Client: The target is dephospho-CoA kinase from Mycoplasmopsis pulmonis.
Target sequence: MIAITGKAGVGKTTFLKKMEKKGYKILYSDNFFNQDYEKGNQSYQLIKDNLGQDFVNDQRVDKKRLKNWIKEDLSNLDRLEKLIYPLLKTHLEQNFYDFVEIPVLGSKNVDFYPLFSKIYNIEISESQRLEQLKKRGVDNSDISFFESINKGVIGKKVVNISLENLEKIEKF
Starting binder, the first reference: SDDDEFDDDDREFLEEIKRRMRRVLRARAAGGDEEAVEEELRRLMMILSLLLPPAKYRMMRDGVRQ

In silico complex, binder last:
Amino acid sequence: MIAITGKAGVGKTTFLKKMEKKGYKILYSDNFFNQDYEKGNQSYQLIKDNLGQDFVNDQRVDKKRLKNWIKEDLSNLDRLEKLIYPLLKTHLEQNFYDFVEIPVLGSKNVDFYPLFSKIYNIEISESQRLEQLKKRGVDNSDISFFESINKGVIGKKVVNISLENLEKIEKF
Amino acid sequence: SDDDEFDDDDREFLEEIKRRMRRVLRARAAGGDEEAVEEELRRLMMILSLLLPPAKYRMMRDGVRQ
């Protein structure tokens, strides 16, 4: 499995959409959890059983209730991660994907790094990246914020590459 | 559905997470523990992925205005 990373504005989603059109199988971690929040799935059941019935309804996990619970005490982020994020790792251990999009490759609670044979970190020049963000209407304060939330990864499996060179790879 | 729209509840939540990120970044600038800062930023990004509508999360991740 291959992970795609990079700062905001480098073209991660554009690349992954092209790979889907070529028939590659892609897991988007946000879609996994949104589906798994539906009644009958593991995230739904774990949240109901461990956090309480008021965190779910008869159809799915109540995201509004979860957001309020986290606003009350930000340490609740760690509880939610510990509860459901391992389900994604188990899913990836049991199912093959060509590419995986995930916001965090590793934390103190869950490490996804061993699942990947390669990590492509998409780079463009800083001037090009800032130009792309400005074209998209991201102001200077939001640019700083986006830089903070899209920090890249380091490791032997990491290949730093331009989008142009990544798109030249014929087969993955 | 409520999960597909970016409503006032989502907006309030995003602003709370942004306030926390700004505090973390200020602590970094003041010479804070880099490893602790990195871990906190990763957690804040992860929770946005878990709780925001997917279209909005992907826009935030990719730096794209909706």
């Amino acid at each position: 499995m291959i992970a795609i990373t990079g700062k905001a504005g480098v073209g991660k989603t554009t690349f992954l959409k092209k790979m889907e059109k070529k028939g590659y199988k892609i897991l988007y971690s946000d879609n996994f959890f949104n589906q798994d929040y539906e009644k009958g799935n593991q995230s739904y059941q774990l949240i109901k059983d461990n956090l309480g019935q008021d965190f779910v309804n008869d159809q799915r996990v109540d995201k509004k209730r979860l957001k309020n619970w986290i606003k009350e005490d930000l340490s609740n982020l760690d509880r939610l991660e510990k509860l459901i994020y391992p389900l994604l790792k188990t899913h990836l251990e049991q199912n093959f994907y060509d590419f995986v999009e995930i916001p965090v490759l590793g934390s103190k609670n869950v490490d996804f790094y061993p699942l990947f044979s390669k990590i492509y970190n998409i780079e463009i020049s800083e001037s090009q990246r800032l130009e792309q963000l400005k074209k998209r209407g991201v102001d200077n304060s939001d640019i700083s914020f986006f830089e903070s939330i899209n920090k890249g990864v380091i490791g032997k499996k990491v290949v730093n590459i331009s989008l142009e060179n990544l798109e030249k790879i014929e087969k993955f | 559905s409520d999960d597909d729209e970016f409503d006032d509840d989502d907006r309030e939540f995003l602003e709370e997470i942004k306030r926390r990120m700004r505090r973390v970044l200020r602590a970094r600038a003041a010479g804070g523990d880099e490893e602790a800062v990195e871990e906190e930023l990763r957690r804040l990004m992860m929770i946005l992925s878990l709780l925001l509508p997917p279209a909005k999360y992907r826009m935030m991740r990719d730096g794209v205005r909706q």
Poses and outcomes alike are computed from modelled structures, not measured, so every binding effect here is a prediction. The first mutant is P54->L. P54 sits in the binder's helix 3 and packs against the target's N34. What does leucine do there?

Consultant: The mutation is computed to be strongly unfavorable, so the reference stays as it is. L54 makes only slight contact with the target's D30. Nearby, binder Y57 loses its packing on D30, R61 its packing on E101, and D62 its backbone hydrogen bond with G9. E39 gains contacts with S107 and K108, apparently too little to compensate. A likely reason is that a greasy leucine gains nothing beside a charged aspartate while its neighbors lose their hold.

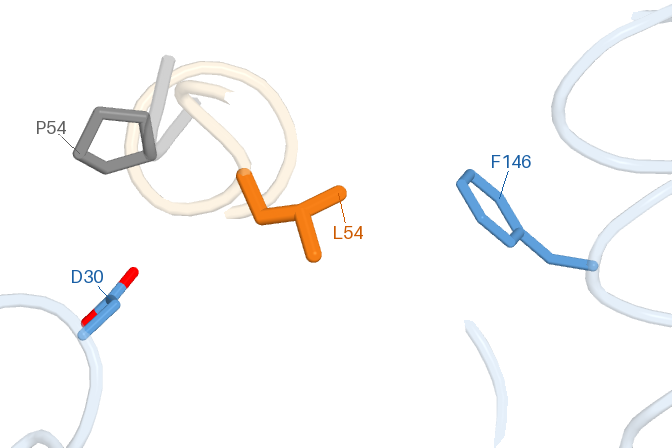
Close-up of P54->L, with the old binder laid onto the new pose: old side chain gray, new one orange, target residues D30 and F146 blue. Each close-up shows one of several predicted models, with close polar atoms joined by dashes; the text goes by what most predictions agree on, which may be fewer bonds.

Client: Next is M45->P, in the middle of helix 2. M45 rests on the target's I149.

Consultant: Predicted affinity is essentially unchanged, and the mutation is not carried forward. P45 still packs on I149. Binder I17, K18 and M21 pick up contacts with F145, D142 and S148, while R42 loses V104. Keeping the I149 contact may explain the neutral result. Proline usually strains the middle of a helix, though, so this forecast deserves caution.

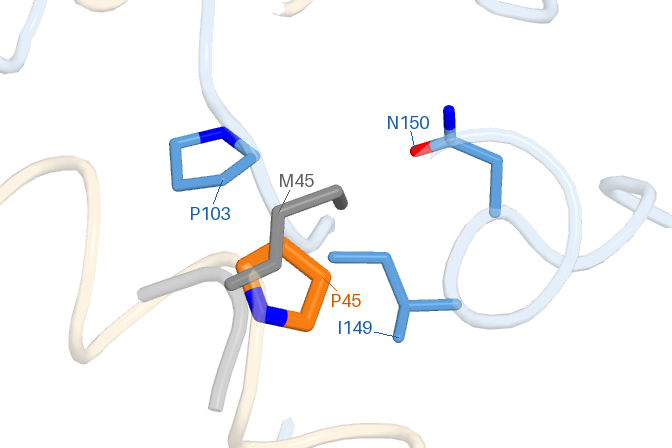
Close-up of M45->P with target residues P103, I149 and N150.

Client: The same position, now M45->L. The starting contact is again I149. Does the shape of the greasy side chain matter?

Consultant: This one is expected to help, and L45 becomes part of the reference. Leucine keeps I149 and adds the target's F146. Elsewhere, R61 gains a salt bridge with D30, while S49, P54 and R58 lose contacts with P103, N34 and Y28. The plausible gain is a greasy side chain touching two greasy target residues instead of one, though the new salt bridge may contribute.

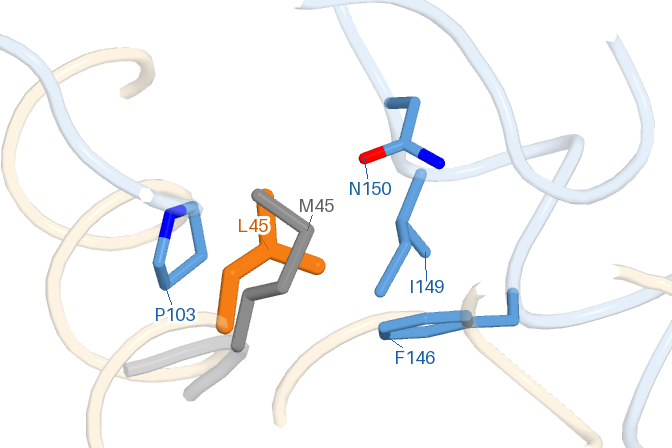
Close-up of M45->L with target residues P103, F146, I149 and N150.

Client: With L45 in place, consider L48->V, also in helix 2. L48 packs on the target's F146.

Consultant: No real change is predicted, so L48 stays. V48 touches F145 rather than F146. L14 also reaches F145, L45 reaches V104, and R61 packs on F146. Valine is smaller but still greasy, and trading one phenylalanine for its neighbor may be why the balance holds.

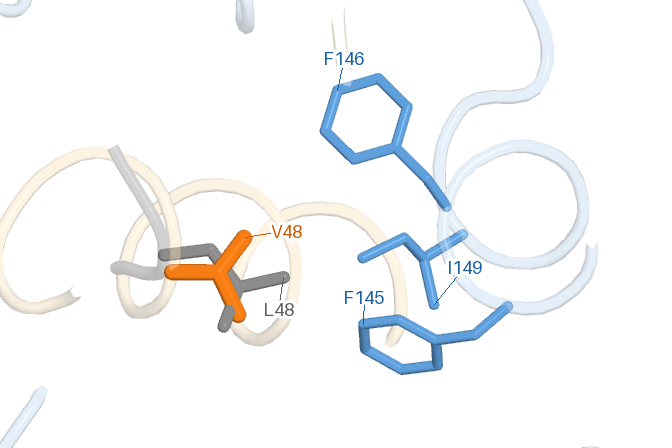
Close-up of L48->V with target residues F145, F146 and I149.

Client: Now helix 1, with F13->H. F13 lies across the target's K67, I70 and K71. Can another aromatic ring do the job?

Consultant: Predicted affinity is much lower, and F13 is retained. The model places H13 without any reliable contact, so its exact position shouldn't be over-read. Histidine's ring is smaller and more polar, and it can carry a positive charge. That is probably a poor match for a site made of one isoleucine and two lysines.

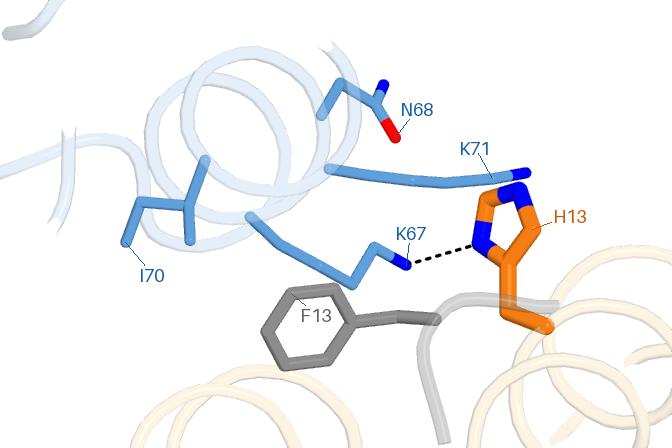
Close-up of F13->H with target residues K67, N68, I70 and K71.

Client: Back to helix 2 for S49->M. In the current reference, S49 only grazes the target's D30 and P103.

Consultant: The mutation is computed to be favorable, and M49 joins L45 in the reference. The longer side chain packs on S29, D30, F33, Y85 and P103. L45 also packs on V104, and the backbone of D62 gains a hydrogen bond to R136. On the debit side, E16 loses K71, L50 loses Y85, and E39 comes near E81, which has the same charge. The likely reason is size and greasiness: methionine reaches F33, Y85 and P103, where serine offers little.

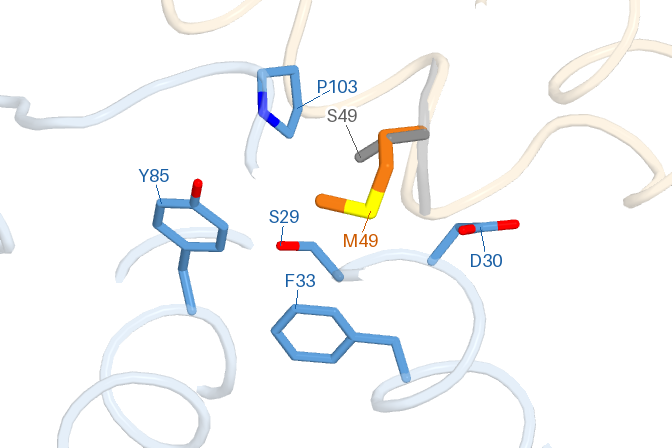
Close-up of S49->M with target residues S29, D30, F33, Y85 and P103.

Client: In helix 3, Y57 packs on the target's D30. What about Y57->D, which swaps a large ring for a short acid?

Consultant: A large loss is predicted, so Y57 stays. The whole pose shifts, and D57 is left with a backbone hydrogen bond to K17 in place of the D30 contact. E16, R43 and L50 make some new contacts, while R43 loses D78 and L45 loses P103. One inference is that an acidic side chain is unwelcome next to the acidic D30, and the ring's packing goes with it.

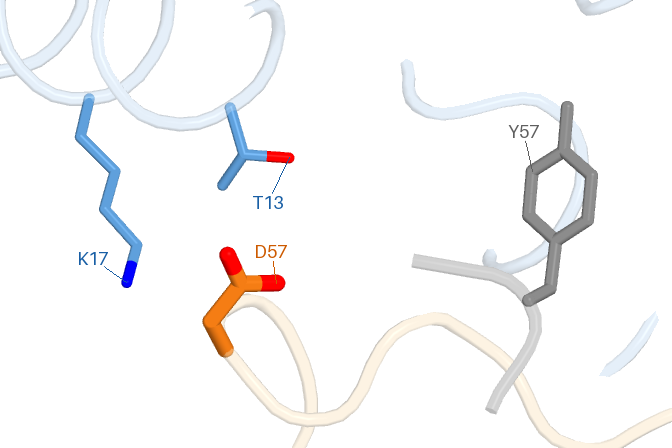
Close-up of Y57->D, with the old binder laid onto the new pose and target residues T13 and K17 drawn.

Client: Further along helix 3 is D62->Y. D62 shares a backbone hydrogen bond with the target's G9, bonds to T13, and has a second backbone bond to R136.

Consultant: That mutant is expected to hurt, and D62 is kept. Y62 retains the G9 bond, packs on K12 and E101, and hydrogen-bonds to E101, but the bonds to T13 and R136 are gone. R58, M59 and V64 gain contacts, while L45 loses P103 and V104 and L51 loses L80. The tyrosine's new contacts probably don't repay the loss of a compact, polar side chain that suits T13.

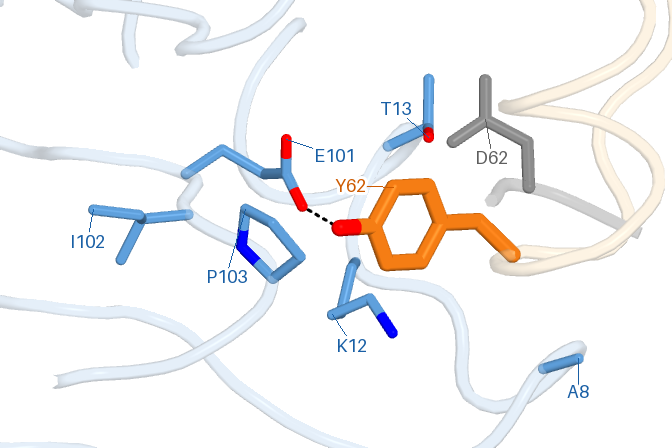
Close-up of D62->Y with target residues A8, K12, T13, E101, I102 and P103.

Client: Position 13 again, this time F13->Q. The phenylalanine still covers K67, I70 and K71. Glutamine is flexible and uncharged.

Consultant: Predicted affinity is lower, though the drop is less severe than with histidine. The reference keeps F13. Q13 holds on to K67 alone. R20 and M21 also lose L74 and I149, while K18, R43 and M46 gain contacts with D142, L74 and L77. Like histidine, glutamine is more polar than phenylalanine, which probably costs it the greasy contact with I70.

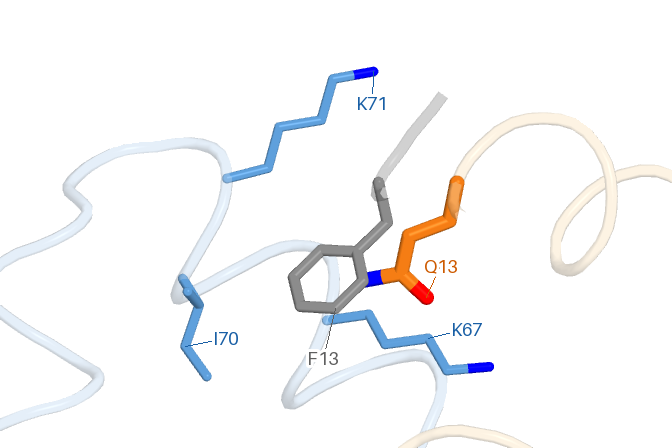
Close-up of F13->Q with target residues K67, I70 and K71.

Client: K18 in helix 1 forms a salt bridge with the target's D142 and packs on F145. Does K18->L keep the better half of that?

Consultant: It keeps only the F145 half, and the mutation is computed to be unfavorable. K18 remains. L18 can't pair with D142, and F13 and L45 also lose contacts with I70 and V104. The missing positive charge opposite D142 is the simplest explanation.

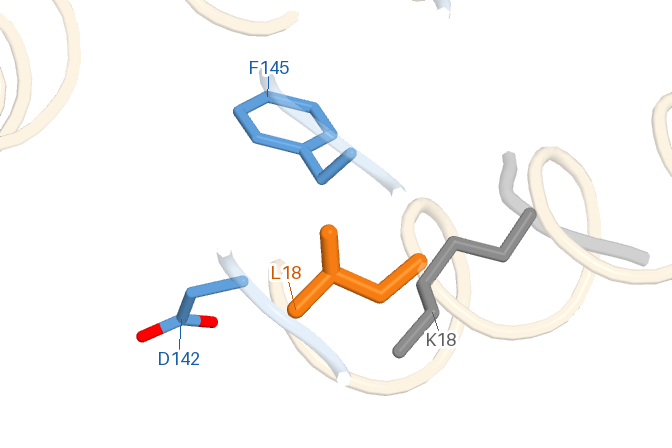
Close-up of K18->L with target residues D142 and F145.

Client: What of R23->W? R23, also in helix 1, just brushes the target's L74.

Consultant: Predicted affinity stays level, and R23 is left alone. W23 has no lasting contact with the target. A bulky ring can't add much where it doesn't reach the other surface, which fits the flat result.

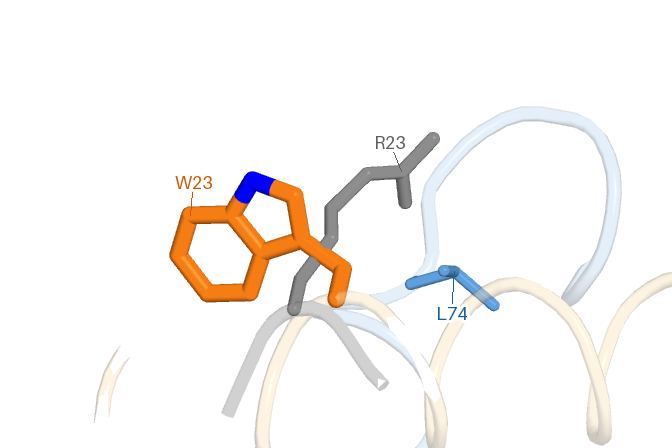
Close-up of R23->W with target residue L74.

Client: Y57->I returns to the tyrosine that packs on D30, this time without introducing a charge.

Consultant: The mutant is expected to hurt, though less than the aspartate version, and Y57 stays. I57 has only marginal contact with D30. L14, L50 and P54 gain F146, Y85 and N34, but R43 loses L77 and D78. Isoleucine is smaller and lacks the aromatic ring, so it probably fills this spot less well.

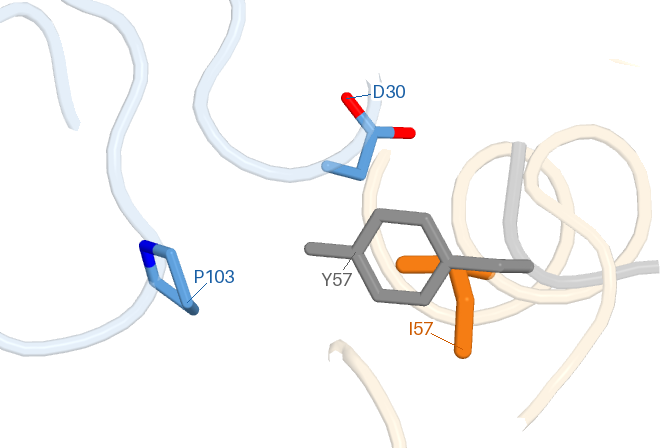
Close-up of Y57->I with target residues D30 and P103.

Client: R22 in helix 1 has no steady contact with the target. Does R22->Y create one?

Consultant: No, and no meaningful difference is predicted, so the mutation is not adopted. Y22 has no steady contact either. R61 gains packing on F146, while D62 loses its backbone bond to R136. A side chain that stays clear of the target before and after would be expected to matter little.

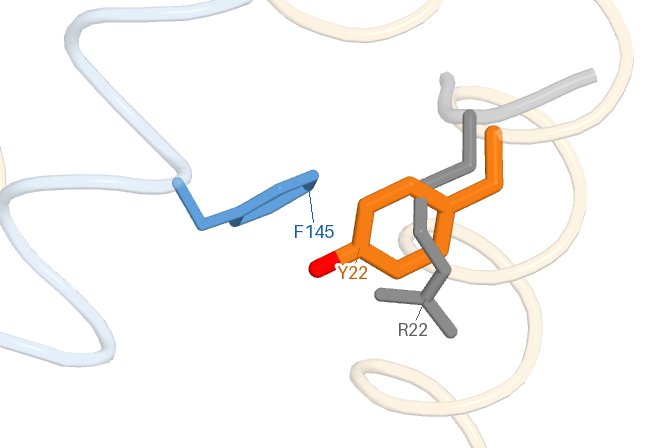
Close-up of R22->Y with target residue F145.

Client: K18->F puts an aromatic where the lysine pairs with D142 and packs on F145. Could a ring make up for the charge?

Consultant: Apparently not: predicted affinity is lower, and K18 stays. F18 packs on D142 and F146, but packing is no substitute for a salt bridge. K56 also loses its own salt bridge with D142, and R61 and D62 lose backbone bonds to K12 and G9. As with leucine, losing the positive charge beside D142 is the likely problem.

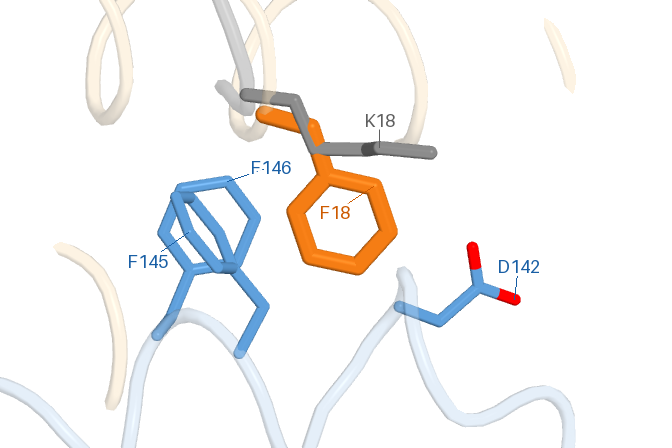
Close-up of K18->F with target residues D142, F145 and F146.

Client: R42 in helix 2 packs on the target's V104 and hydrogen-bonds to the backbone of G106. What does R42->M do?

Consultant: It is computed to be neutral, and R42 is kept. M42 still packs on V104 but gives up the G106 bond. K56 packs on D142, while R65 loses its bond to the backbone of G137. Methionine's greasy contact with V104 may be enough to offset the lost hydrogen bond.

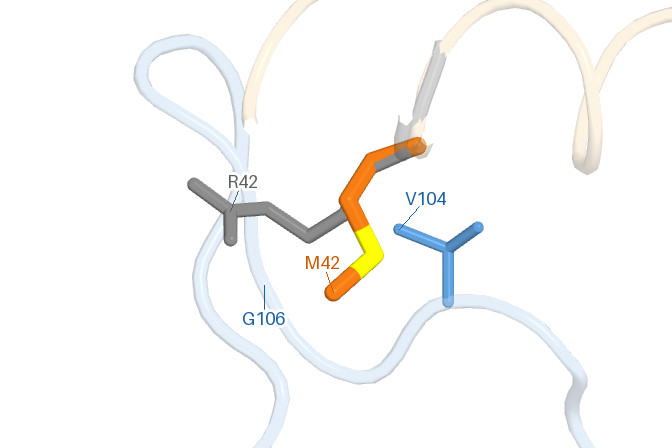
Close-up of R42->M with target residues V104 and G106.

Client: L14->V trims a helix 1 side chain that scarcely meets the target's D142.

Consultant: Even so, the mutation is expected to hurt, and L14 stays. V14 makes no steady contact. Its neighbors change more: L41 loses I149, L45 loses F146, and K56 loses its salt bridge with D142, against one new backbone bond between R65 and R136. The residue's own contacts don't explain the result; those indirect losses may.

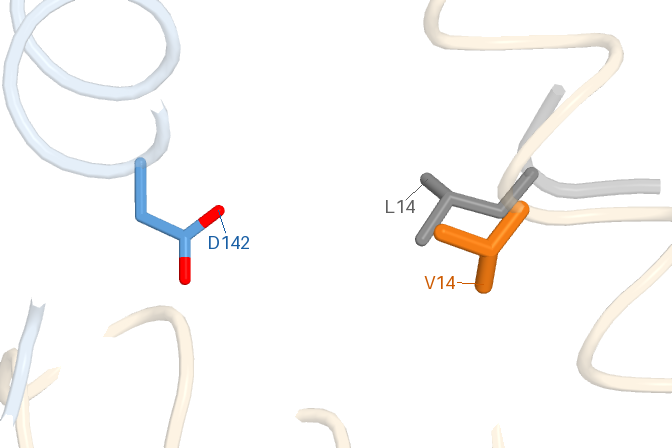
Close-up of L14->V with target residue D142.

Client: Which sequence is the best overall, then?

Consultant: The best is the reference carrying M45->L/S49->M, with higher predicted affinity than the starting binder.
Final binder: SDDDEFDDDDREFLEEIKRRMRRVLRARAAGGDEEAVEEELRRLLMILMLLLPPAKYRMMRDGVRQ

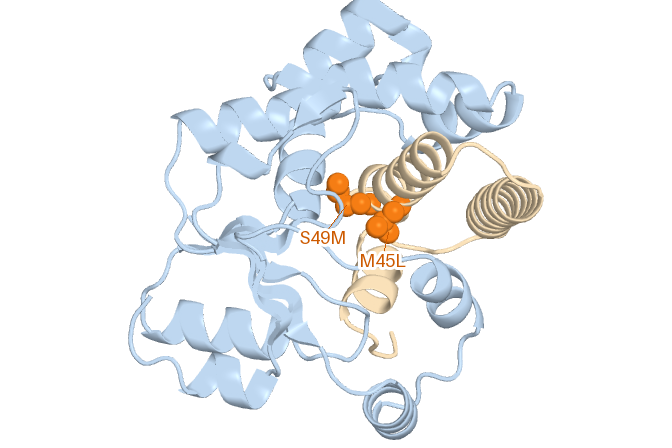
The whole final complex, target pale blue and binder pale orange, with the side chains that differ from the start as orange spheres.

Client: What does this target want from a binder?

Consultant: The predictions favor greasy side chains on helix 2 facing the target's greasy patches. Leucine at 45 meets P103, V104 and F146, and methionine at 49 reaches F33, Y85 and P103. Position 48 accepts leucine or valine. On helix 1, position 13 wants a large, greasy aromatic over K67, I70 and K71; both polar replacements are predicted to lose affinity.

Charge matters at position 18, where lysine faces D142 and neither leucine nor phenylalanine replaces it. On helix 3, the predictions favor tyrosine at 57 beside D30, with an acid there worse than a plain greasy residue. They also favor aspartate at 62 near T13 and proline at 54, though each was compared with only one alternative, and neighboring contacts changed too.

Positions 22 and 23 look permissive because they hardly meet the target, and 42 tolerates methionine. Scant contact isn't a guarantee of freedom, however: trimming L14 is still predicted to hurt. The things to avoid are polar swaps at 13, loss of the positive charge at 18, and acid at 57.